Substitutions in an antibody Fv directed at a cyanovirin-N domain-containing protein

The target is a cyanovirin-N domain-containing protein from Pezizomycotina.

Target sequence: MSFNTNSSNIRVDDGHILRATLRNGNGDEVESELDLNSCLGNNNGRFEWGGRDFSGSAENITFTVEGDAQVPILRARLQGSNDSSDSDVNLAERIGNNNGSLSFA

Starting Fv, numbered sequentially along each chain: VH: QVQLQHSGGGLEQPGGSLRISCAASGFTFDSGFMSWVRQAPGKGLQWVSTIWLRNGKTHYADSVRGRFTVSRDTSKNMVYLQMNSLRVEDTALYYCVKYQGNRYFWGQGTLVTVSS VL: DIQMTQSPATLSVSPGETVTLSCRASQSISSWLAWYRHKAGQAPMILVSGANRRYSGAPARFSGSGYGTEFTLTITSLQSEDFAVYYCLQTEEYPRTFGQGTKVEVK

Predicted structure:
């Protein structure tokens, strides 16, 4: 299940720390964080799931929660080998709620 | 705590050379970029050069390209600006600036004076 | 290279006033603009990035707006530390370029 379902206070701090209030399997609200640098990289100006350290080659990292479905969009200008690219990624694509913990799957 | 410490400023003759340095602590050195920004006496701020720390890519202002070289030493967490063929108009207070994770950290600056 | 032009060059105002500073780019820089306050004897302080995002730790009285070629910084209820020189900086492309500055001085 994607982490944005039934969650609140979704934000990205310091350009790479995803934080949210999640519900665990008991229904308790718990704070969780995940360093996106552990699971998100930069492949020649494009976000890459399973990569690492995207923020080290990014500028102007922004995060928005969009629409009633709380779609969590990360945006940045990513350095490529020759040029930079403005890119985005939907964090709900690969990040879920594992019993109150944000997890990369 | 991120801290930037300048060194290496001073007085030089036109046509001479000088290296200024910026030591960084309290963060992941190979993330983001370091820039040099200068202010000549009575003038505004001028961007001089940038080095992206992971891949070493460099950029220069037109007024210094070919004369100045920015470089990094990741083992010492240092960024250098090698200034060759110095001109009087290079006289300025030189700041180093670290960017990472949407944060900017400024050093206190070091004075470079070029005069005969 | 992208030229940044600030206006006015000098602004004489009293504490507590609200002021608006302007910055114009010679070509579109979309939202790739930062505002800095620079007091003599101190390192420059970033106030706004991305044209309208107040920098974390910058006082709430600062706000930026604009897109493309026309940008403004608004300072509400000017404080004593706000009498300084203000710079805009474009970060759309290299070489990065500052405006020439606006000096805000006490009337």
């Amino acid at each position: 299940m994607s982490f944005n379902t039934n969650s609140s206070n979704i934000r990205v701090d310091d350009g790479h720390i995803l934080r949210a209030t999640l519900r665990n399997g008991n229904g308790d609200e718990v704070e969780s964080e995940l360093d996106l640098n552990s699971c998100l990289g930069n492949n020649n100006g494009r976000f890459e799931w399973g990569g690492r350290d995207f923020s080290g080659s990014a500028e102007n990292i922004t995060f928005t929660v969009e629409g009633d479905a709380q779609v969590p969009i990360l945006r940045a200008r990513l350095q490529g080998s020759n040029d930079s690219s403005d890119s985005d990624v939907n964090l709900a694509e690969r990040i879920g709620n594992n019993n109150g913990s944000l997890s990369f799957a | 705590q991120v801290q930037l410490q300048h060194s290496g400023g001073g007085l030089e003759q036109p046509g001479g050379s000088l290296r200024i340095s910026c030591a960084a602590s309290g963060f992941t050195f190979d993330s983001g970029f370091m820039s040099w920004v200068r202010q000549a006496p009575g003038k505004g701020l001028q961007w001089v050069s940038t080095i992206w720390l992971r891949n070493g890519k460099t950029h220069y202002a037109d007024s210094v390209r070919g004369r100045f070289t920015v470089s990094r030493d990741t083992s010492k967490n240092m960024v250098y600006l090698q200034m060759n063929s110095l001109r009087v108009e290079d006289t300025a207070l030189y700041y180093c600036v670290k960017y990472q994770g949407n944060r900017y950290f400024w050093g206190q600056g070091t004075l470079v004076t070029v005069s005969s | 290279d992208i030229q940044m032009t600030q206006s006015p060059a000098t602004l004489s105002v009293s504490p507590g006033e609200t002021v608006t500073l302007s910055c114009r780019a010679s070509q579109s820089i979309s939202s790739w603009l930062a505002w800095y306050r620079h007091k003599a004897g101190q390192a420059p302080m970033i106030l706004v990035s991305g044209a309208n995002r107040r920098y974390s730790g910058a006082p709430a009285r600062f706000s930026g707006s604009g897109y493309g070629t026309e940008f403004t910084l608004t300072i509400t209820s000017l404080q004593s530390e706000d009498f300084a020189v203000y710079y805009c900086l474009q970060t759309e492309e290299y070489p990065r370029t500052f405006g020439q500055g606006t000096k805000v001085e006490v009337k």

All structures are computed, and every outcome rests on a predicted interface score that no experiment has confirmed.

1. The variant combining heavy-chain Ser31Thr (CDR-H1) with light-chain Arg96Pro (CDR-L3) is inferior by the score to the starting design, which remains the incumbent. The pose shifts: Thr31 packs against target Glu59, whereas serine only grazed Ser55 and Gly56. Pro96 rests on target Asn82 and cannot replace the arginine's salt bridge to Glu59. Losing that charge pair is a plausible cost, although neither substitution is isolated.

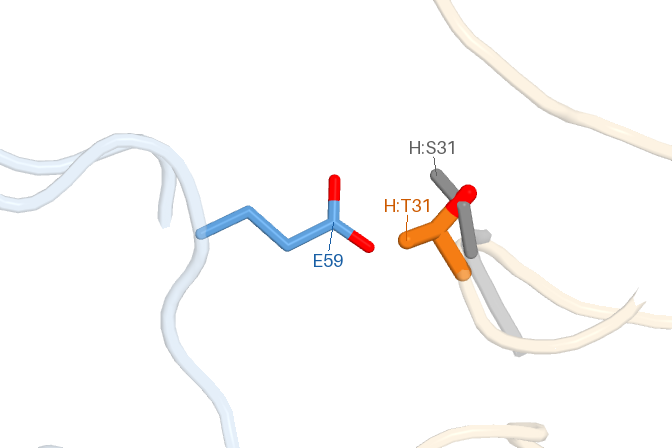
Heavy-chain Ser31Thr beside target Glu59, with the old binder laid onto the new pose, the old side chain in gray, the new in orange and the target in blue. Only one of the repeated predictions is pictured each time, with dashes for its possible hydrogen bonds; only those that persist from model to model count as bonds in the text.

2. Heavy-chain Tyr99Phe, in CDR-H3, is far inferior by the score. The tyrosine packs against target Glu59 and hydrogen-bonds to the backbone of Asn60, whereas the variant cannot be placed reliably on the target. Phenylalanine keeps the ring and lacks only the hydroxyl, which suggests that this polar group helps anchor the antibody to the target loop.

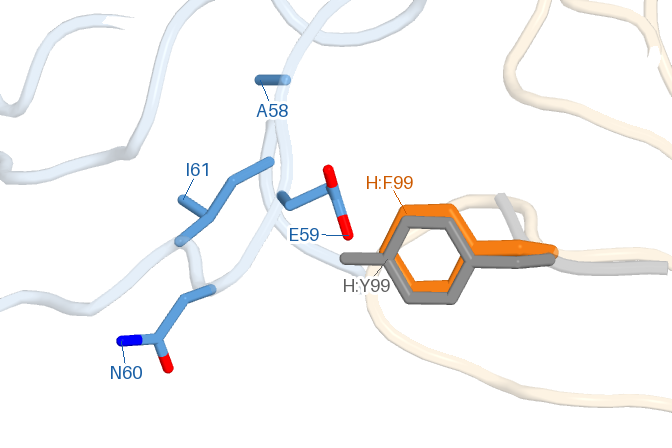
Heavy-chain Tyr99Phe with target Ala58, Glu59, Asn60 and Ile61.

3. With heavy-chain Gly101Pro, also in CDR-H3, the design is inferior by the score. Glycine lightly touches target Asp14 and Gly15, while proline packs against Ser55 in a short helix. The added contact does not explain the decline; proline's restricted backbone may suit this loop poorly.

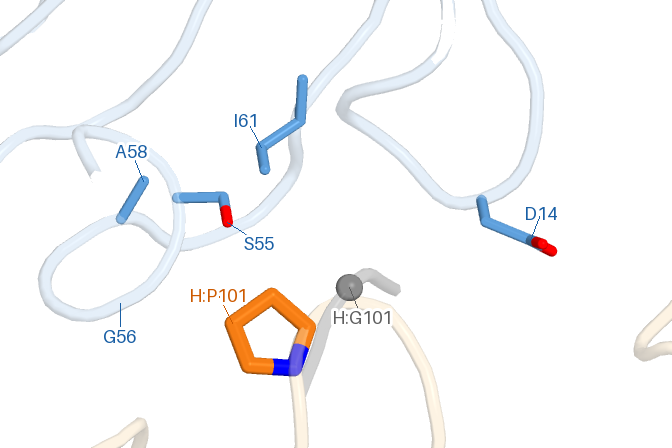
Heavy-chain Gly101Pro with target Asp14, Ser55, Gly56, Ala58 and Ile61.

4. Heavy-chain Gly32Ala, in CDR-H1, gives a variant far inferior by the score. The glycine makes a backbone-to-backbone hydrogen bond with Gly56 of the target helix, and with alanine no dependable binding mode emerges. Two glycines allow their main chains to approach closely, so even a methyl group may obstruct the fit.

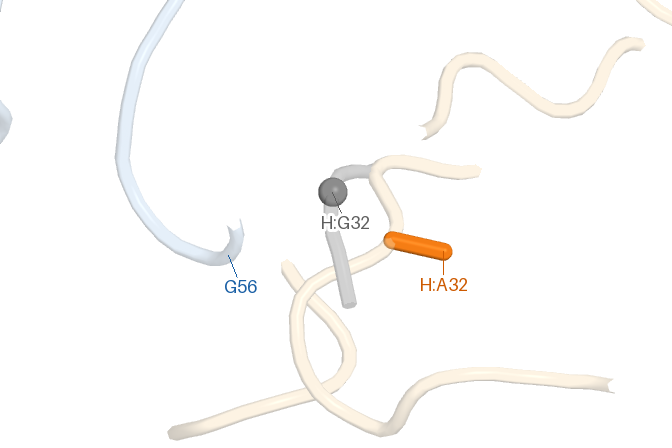
Heavy-chain Gly32Ala near target Gly56, with the variant laid onto the earlier design's pose.

5. Light-chain Ser31Asn, in CDR-L1, is superior by the score and becomes the incumbent. Serine has no consistent contact with the target, while the longer asparagine just reaches target Asn60. An amide is a reasonable partner for another amide, but so faint a contact explains the gain only in part.

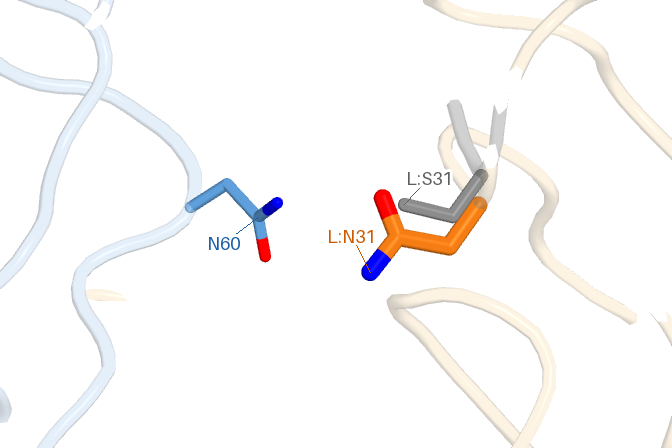
Light-chain Ser31Asn with target Asn60.

6. Heavy-chain Gly101Ala is superior by the score and is carried forward. Where glycine brushes target Asp14 and Gly15, alanine lightly touches Asp14, His16, Ser55 and Ile61. Heavy-chain Tyr99 moves its hydrogen bond from the backbone of target Asn60 to that of Ala58, and heavy-chain Arg103 loses a salt bridge to target Asp14. The methyl group may fill a small space and steady the loop without the severe constraint of proline.

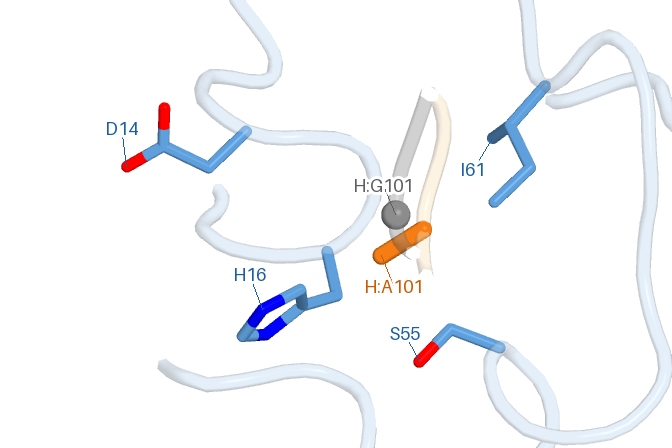
Heavy-chain Gly101Ala with target Asp14, His16, Ser55 and Ile61.

7. Together, heavy-chain Phe29Leu (CDR-H1) and Asn102Arg (CDR-H3) are far inferior by the score. The model finds no convincing placement for this variant. In the incumbent, Phe29 makes no stable target contact, whereas Asn102 packs against target Ile61 and hydrogen-bonds to its backbone. A long, charged arginine may not fit there, but leucine could also disturb the support of CDR-H1.

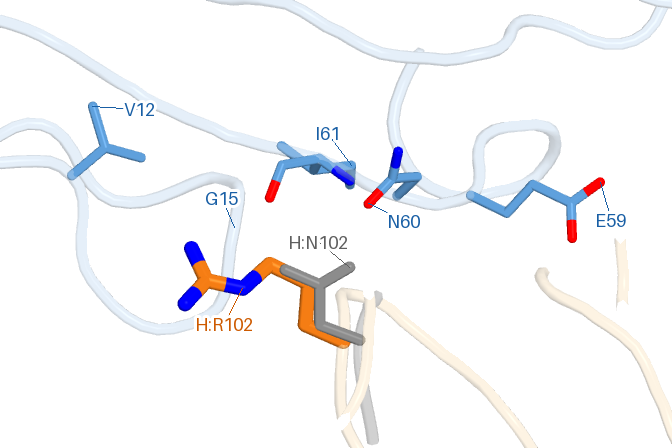
Heavy-chain Asn102Arg with target Val12, Gly15, Glu59, Asn60 and Ile61.

8. The heavy-chain pair Gly32Thr and Phe33Arg is far inferior by the score. It alters both the glycine that bonds to target Gly56 and the ring that packs against target Glu59, and the resulting pose is uncertain. Arginine could in principle pair with the glutamate, but any such benefit fails to offset the combined change.

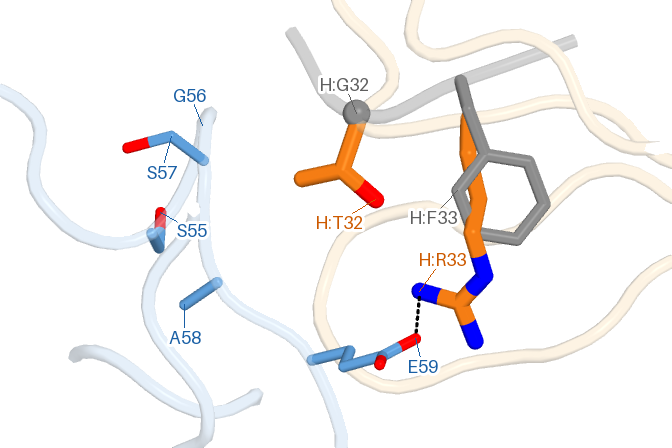
Heavy-chain Gly32Thr and Phe33Arg with target residues Ser55 through Glu59.

9. Combining heavy-chain Ser31Pro with Trp52Tyr (CDR-H2) yields a design far inferior by the score. Ser31 only skims target Ser55 and Gly56, but Trp52 lies across Ser57, Glu59 and Gln79. The variant has no trustworthy pose. Tyrosine may cover too little of that surface, or proline may distort the backbone beside heavy-chain Gly32; the two effects cannot be separated.

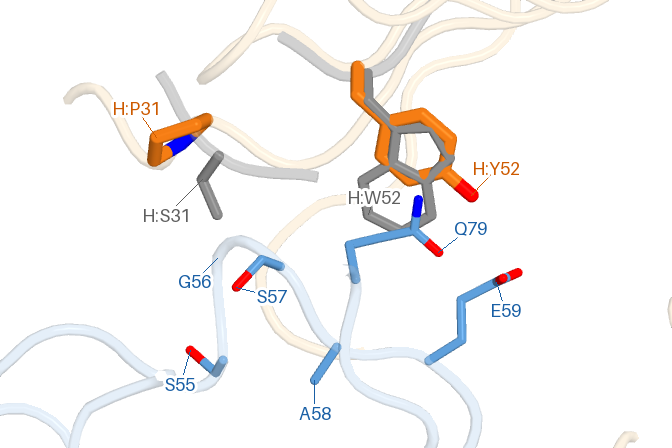
Heavy-chain Trp52Tyr and Ser31Pro near target Ser55 through Glu59 and Gln79, with the variant laid onto the earlier design's pose.

10. Heavy-chain Gly32Ala, now made in an incumbent carrying light-chain Asn31 and heavy-chain Ala101, is again far inferior by the score. The glycine's backbone bond to target Gly56 once more gives way to an unresolved pose. The retained substitutions evidently do not relieve the need for close approach here.

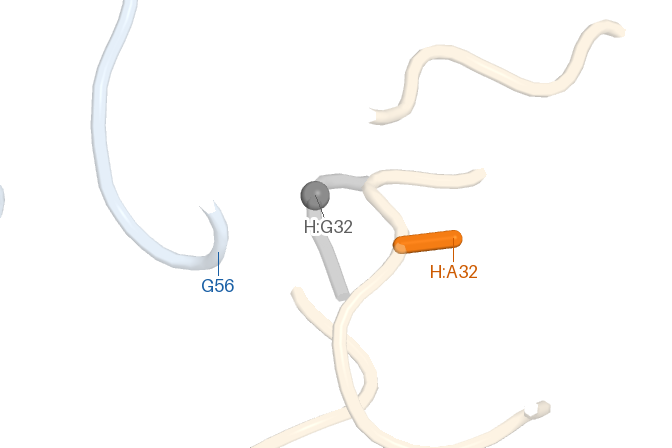
Heavy-chain Gly32Ala beside target Gly56, with the variant laid onto the earlier design's pose.

11. Light-chain Ser30Lys (CDR-L1) with Thr91Pro (CDR-L3) is superior by the score, and both enter the incumbent. Ser30 has no lasting target contact, whereas lysine forms a salt bridge with Asp86 on a target strand, despite lying near the like charge of Arg77. Position 91 exchanges a marginal contact with target Arg77 for one with Glu59, and light-chain Asn31 gains a hydrogen bond to target Asn60. The new polar contacts plausibly account for the gain, though neither substitution can be credited alone.

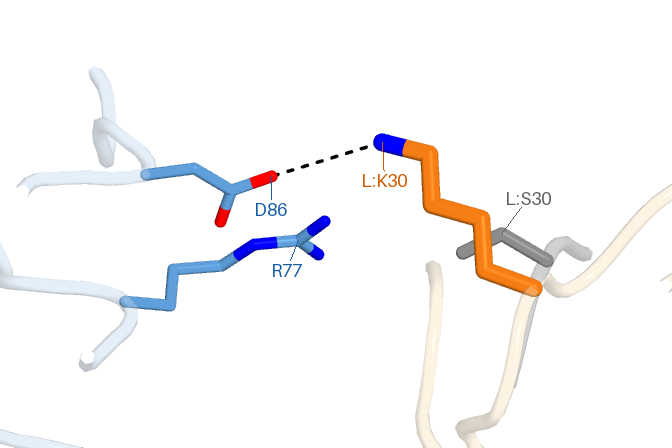
Light-chain Ser30Lys with target Arg77 and Asp86.

12. By the score, heavy-chain Asn102Ser is inferior to the incumbent. Asparagine both packs against target Ile61 and hydrogen-bonds to its backbone, while serine merely grazes Gly15 and Ile61. The shorter side chain is still polar, but apparently lacks the reach to make either interaction.

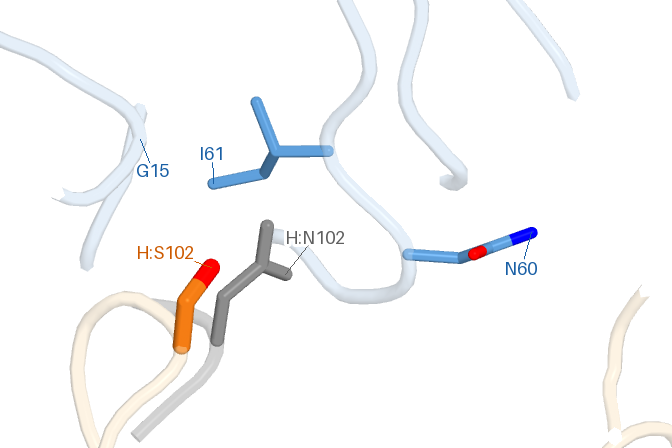
Heavy-chain Asn102Ser with target Gly15, Asn60 and Ile61.

13. Heavy-chain Asn102Thr is likewise inferior by the score. Threonine preserves packing against target Ile61 but not the backbone hydrogen bond, and heavy-chain Tyr99 loses its bond to target Ala58. Taken with the serine variant, this suggests that packing is insufficient and that the length and geometry of the asparagine amide matter.

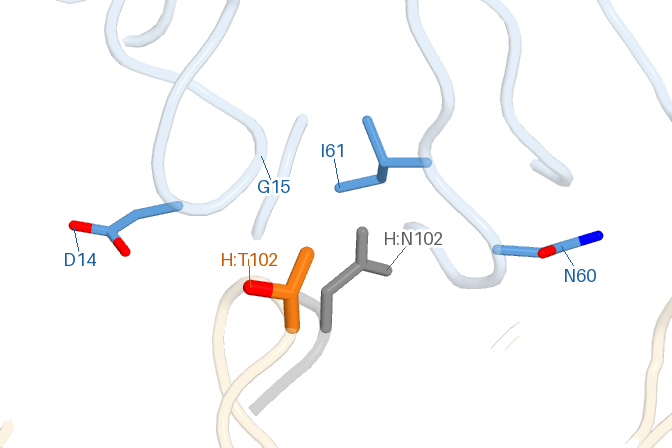
Heavy-chain Asn102Thr with target Asp14, Gly15, Asn60 and Ile61.

14. Heavy-chain Arg54Lys, in CDR-H2, is about equivalent by the score and is not retained. The arginine, which hydrogen-bonds to the backbone of target Asp53 in the starting design, only brushes Asp53, Gly56 and Ser57 in the incumbent. Lysine keeps the charge but makes no persistent contact, implying that these peripheral contacts contribute little.

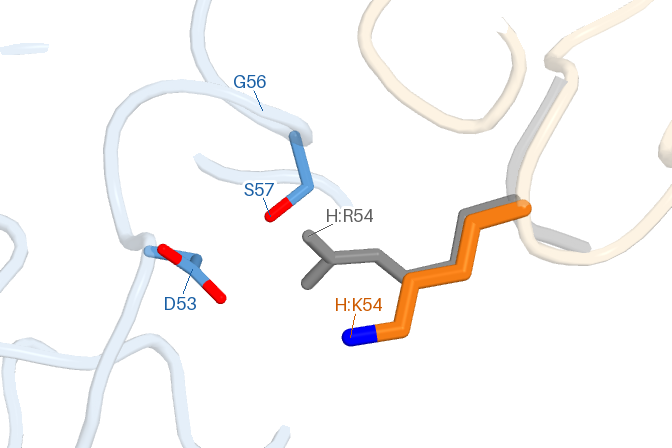
Heavy-chain Arg54Lys with target Asp53, Gly56 and Ser57.

15. The variant bearing heavy-chain Phe33Tyr and Tyr99Leu is far inferior by the score. Both original rings pack against target Glu59, and Tyr99 also bonds to the backbone of Ala58; after substitution, the complex cannot be modelled with confidence. Leucine, like phenylalanine earlier, lacks the hydroxyl at position 99, which could suffice to explain the result. The effect of Tyr33 alone remains unknown.

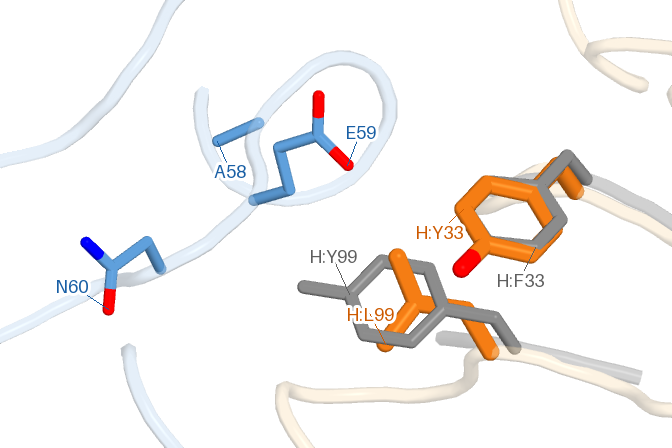
Heavy-chain Tyr99Leu and Phe33Tyr with target Ala58, Glu59 and Asn60.

16. Heavy-chain Ser31Ala with Gly32Pro is inferior by the score. Ala31 keeps only a light touch on target Gly56, and Pro32 packs against that residue in place of glycine's backbone hydrogen bond. Heavy-chain Tyr99 switches its bond from target Ala58 back to Asn60, heavy-chain Asn102 gains packing on target Gly15, and heavy-chain Tyr104 bonds to target Glu59. Meanwhile, heavy-chain Trp52 loses target Glu59 and light-chain Asn31 loses its bond to target Asn60. The contacts do not show why this pair costs less than alanine at position 32.

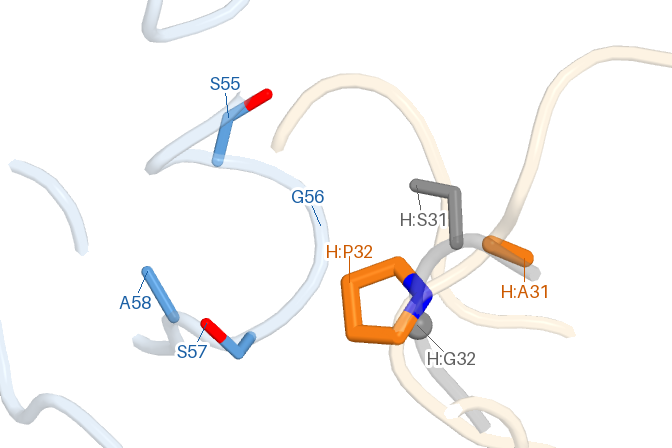
Heavy-chain Gly32Pro and Ser31Ala with target Ser55, Gly56, Ser57 and Ala58.

17. Heavy-chain Gly32Thr on its own is far inferior by the score. Threonine packs against target Gly56, but the backbone hydrogen bond disappears, as does the packing of heavy-chain Trp52 on target Glu59. Heavy-chain Tyr99 again trades target Ala58 for Asn60, while heavy-chain Asn102 gains contact with target Gly15 and heavy-chain Arg103 regains its salt bridge to target Asp14. These additions do not compensate, consistent with any side chain here hindering close approach to the helix.

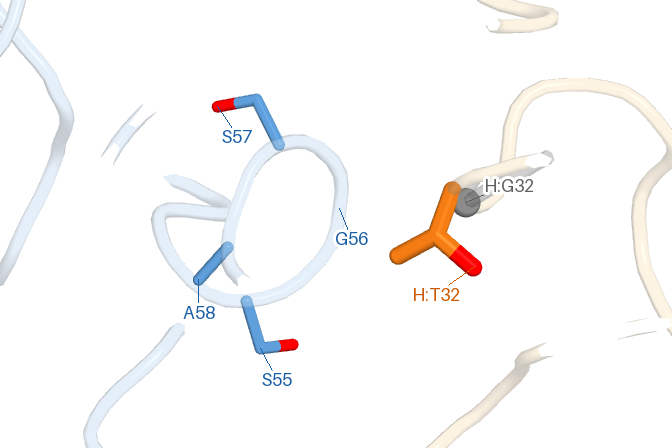
Heavy-chain Gly32Thr with target Ser55, Gly56, Ser57 and Ala58.

18. Light-chain Trp32Tyr (CDR-L1) with Arg96Lys is far inferior by the score. Tryptophan spans target Glu59, Asn60 and Arg77, whereas tyrosine packs against Asn60 and Asp86 and hydrogen-bonds to the latter. Lys96 preserves the salt bridge to target Glu59. Light-chain Glu92 exchanges its backbone hydrogen bond to target Arg77 for packing, and light-chain Lys30 no longer lies near that arginine. Loss of the broad indole surface is a plausible cause, although lysine may also be an imperfect substitute for arginine.

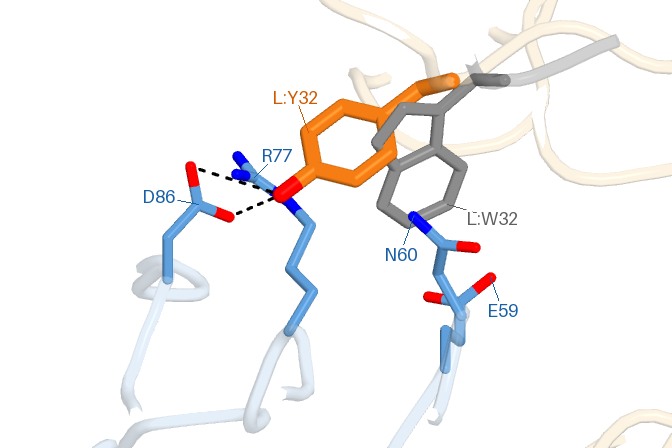
Light-chain Trp32Tyr with target Glu59, Asn60, Arg77 and Asp86.

The best design overall is the incumbent established by variant 11, carrying heavy-chain Gly101Ala and light-chain Ser30Lys, Ser31Asn and Thr91Pro. It is far superior by the score to the starting design, and its interface is predicted with confidence.

Final sequence: VH: QVQLQHSGGGLEQPGGSLRISCAASGFTFDSGFMSWVRQAPGKGLQWVSTIWLRNGKTHYADSVRGRFTVSRDTSKNMVYLQMNSLRVEDTALYYCVKYQANRYFWGQGTLVTVSS VL: DIQMTQSPATLSVSPGETVTLSCRASQSIKNWLAWYRHKAGQAPMILVSGANRRYSGAPARFSGSGYGTEFTLTITSLQSEDFAVYYCLQPEEYPRTFGQGTKVEVK

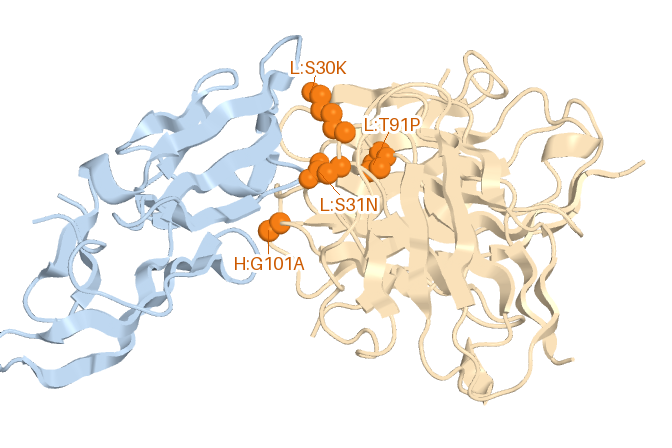
The whole final complex, with the target in pale blue, the binder in pale orange and side chains that differ from the start as orange spheres.

The predictions favor a binder that surrounds target Glu59 with aromatic rings, from heavy-chain Phe33, Trp52 and Tyr99 and light-chain Trp32, and meets its charge with light-chain Arg96. The clearest requirements concern the target's backbone: glycine at heavy-chain 32 for Gly56, the tyrosine hydroxyl at heavy-chain 99 for Ala58, and the asparagine amide at heavy-chain 102 for Ile61. At heavy-chain 101, a small alanine is preferred.

Around this core, the predictions favor complementary polar groups. Light-chain Asn31 and Arg53 hydrogen-bond to target Asn60, light-chain Glu92 pairs with target Arg77, and light-chain Lys30, adopted together with Pro91, pairs with target Asp86. Heavy-chain Lys57 bonds to the backbone of target Asn82, though it is never varied, while heavy-chain 54 accepts arginine or lysine.

In the heavy chain, the changes to avoid are any side chain at 32, loss of the hydroxyl at 99, proline at 101 and a shorter residue at 102. Replacing either interface tryptophan, heavy-chain Phe33 or light-chain Arg96 also appears unfavorable, although that evidence comes only from paired substitutions.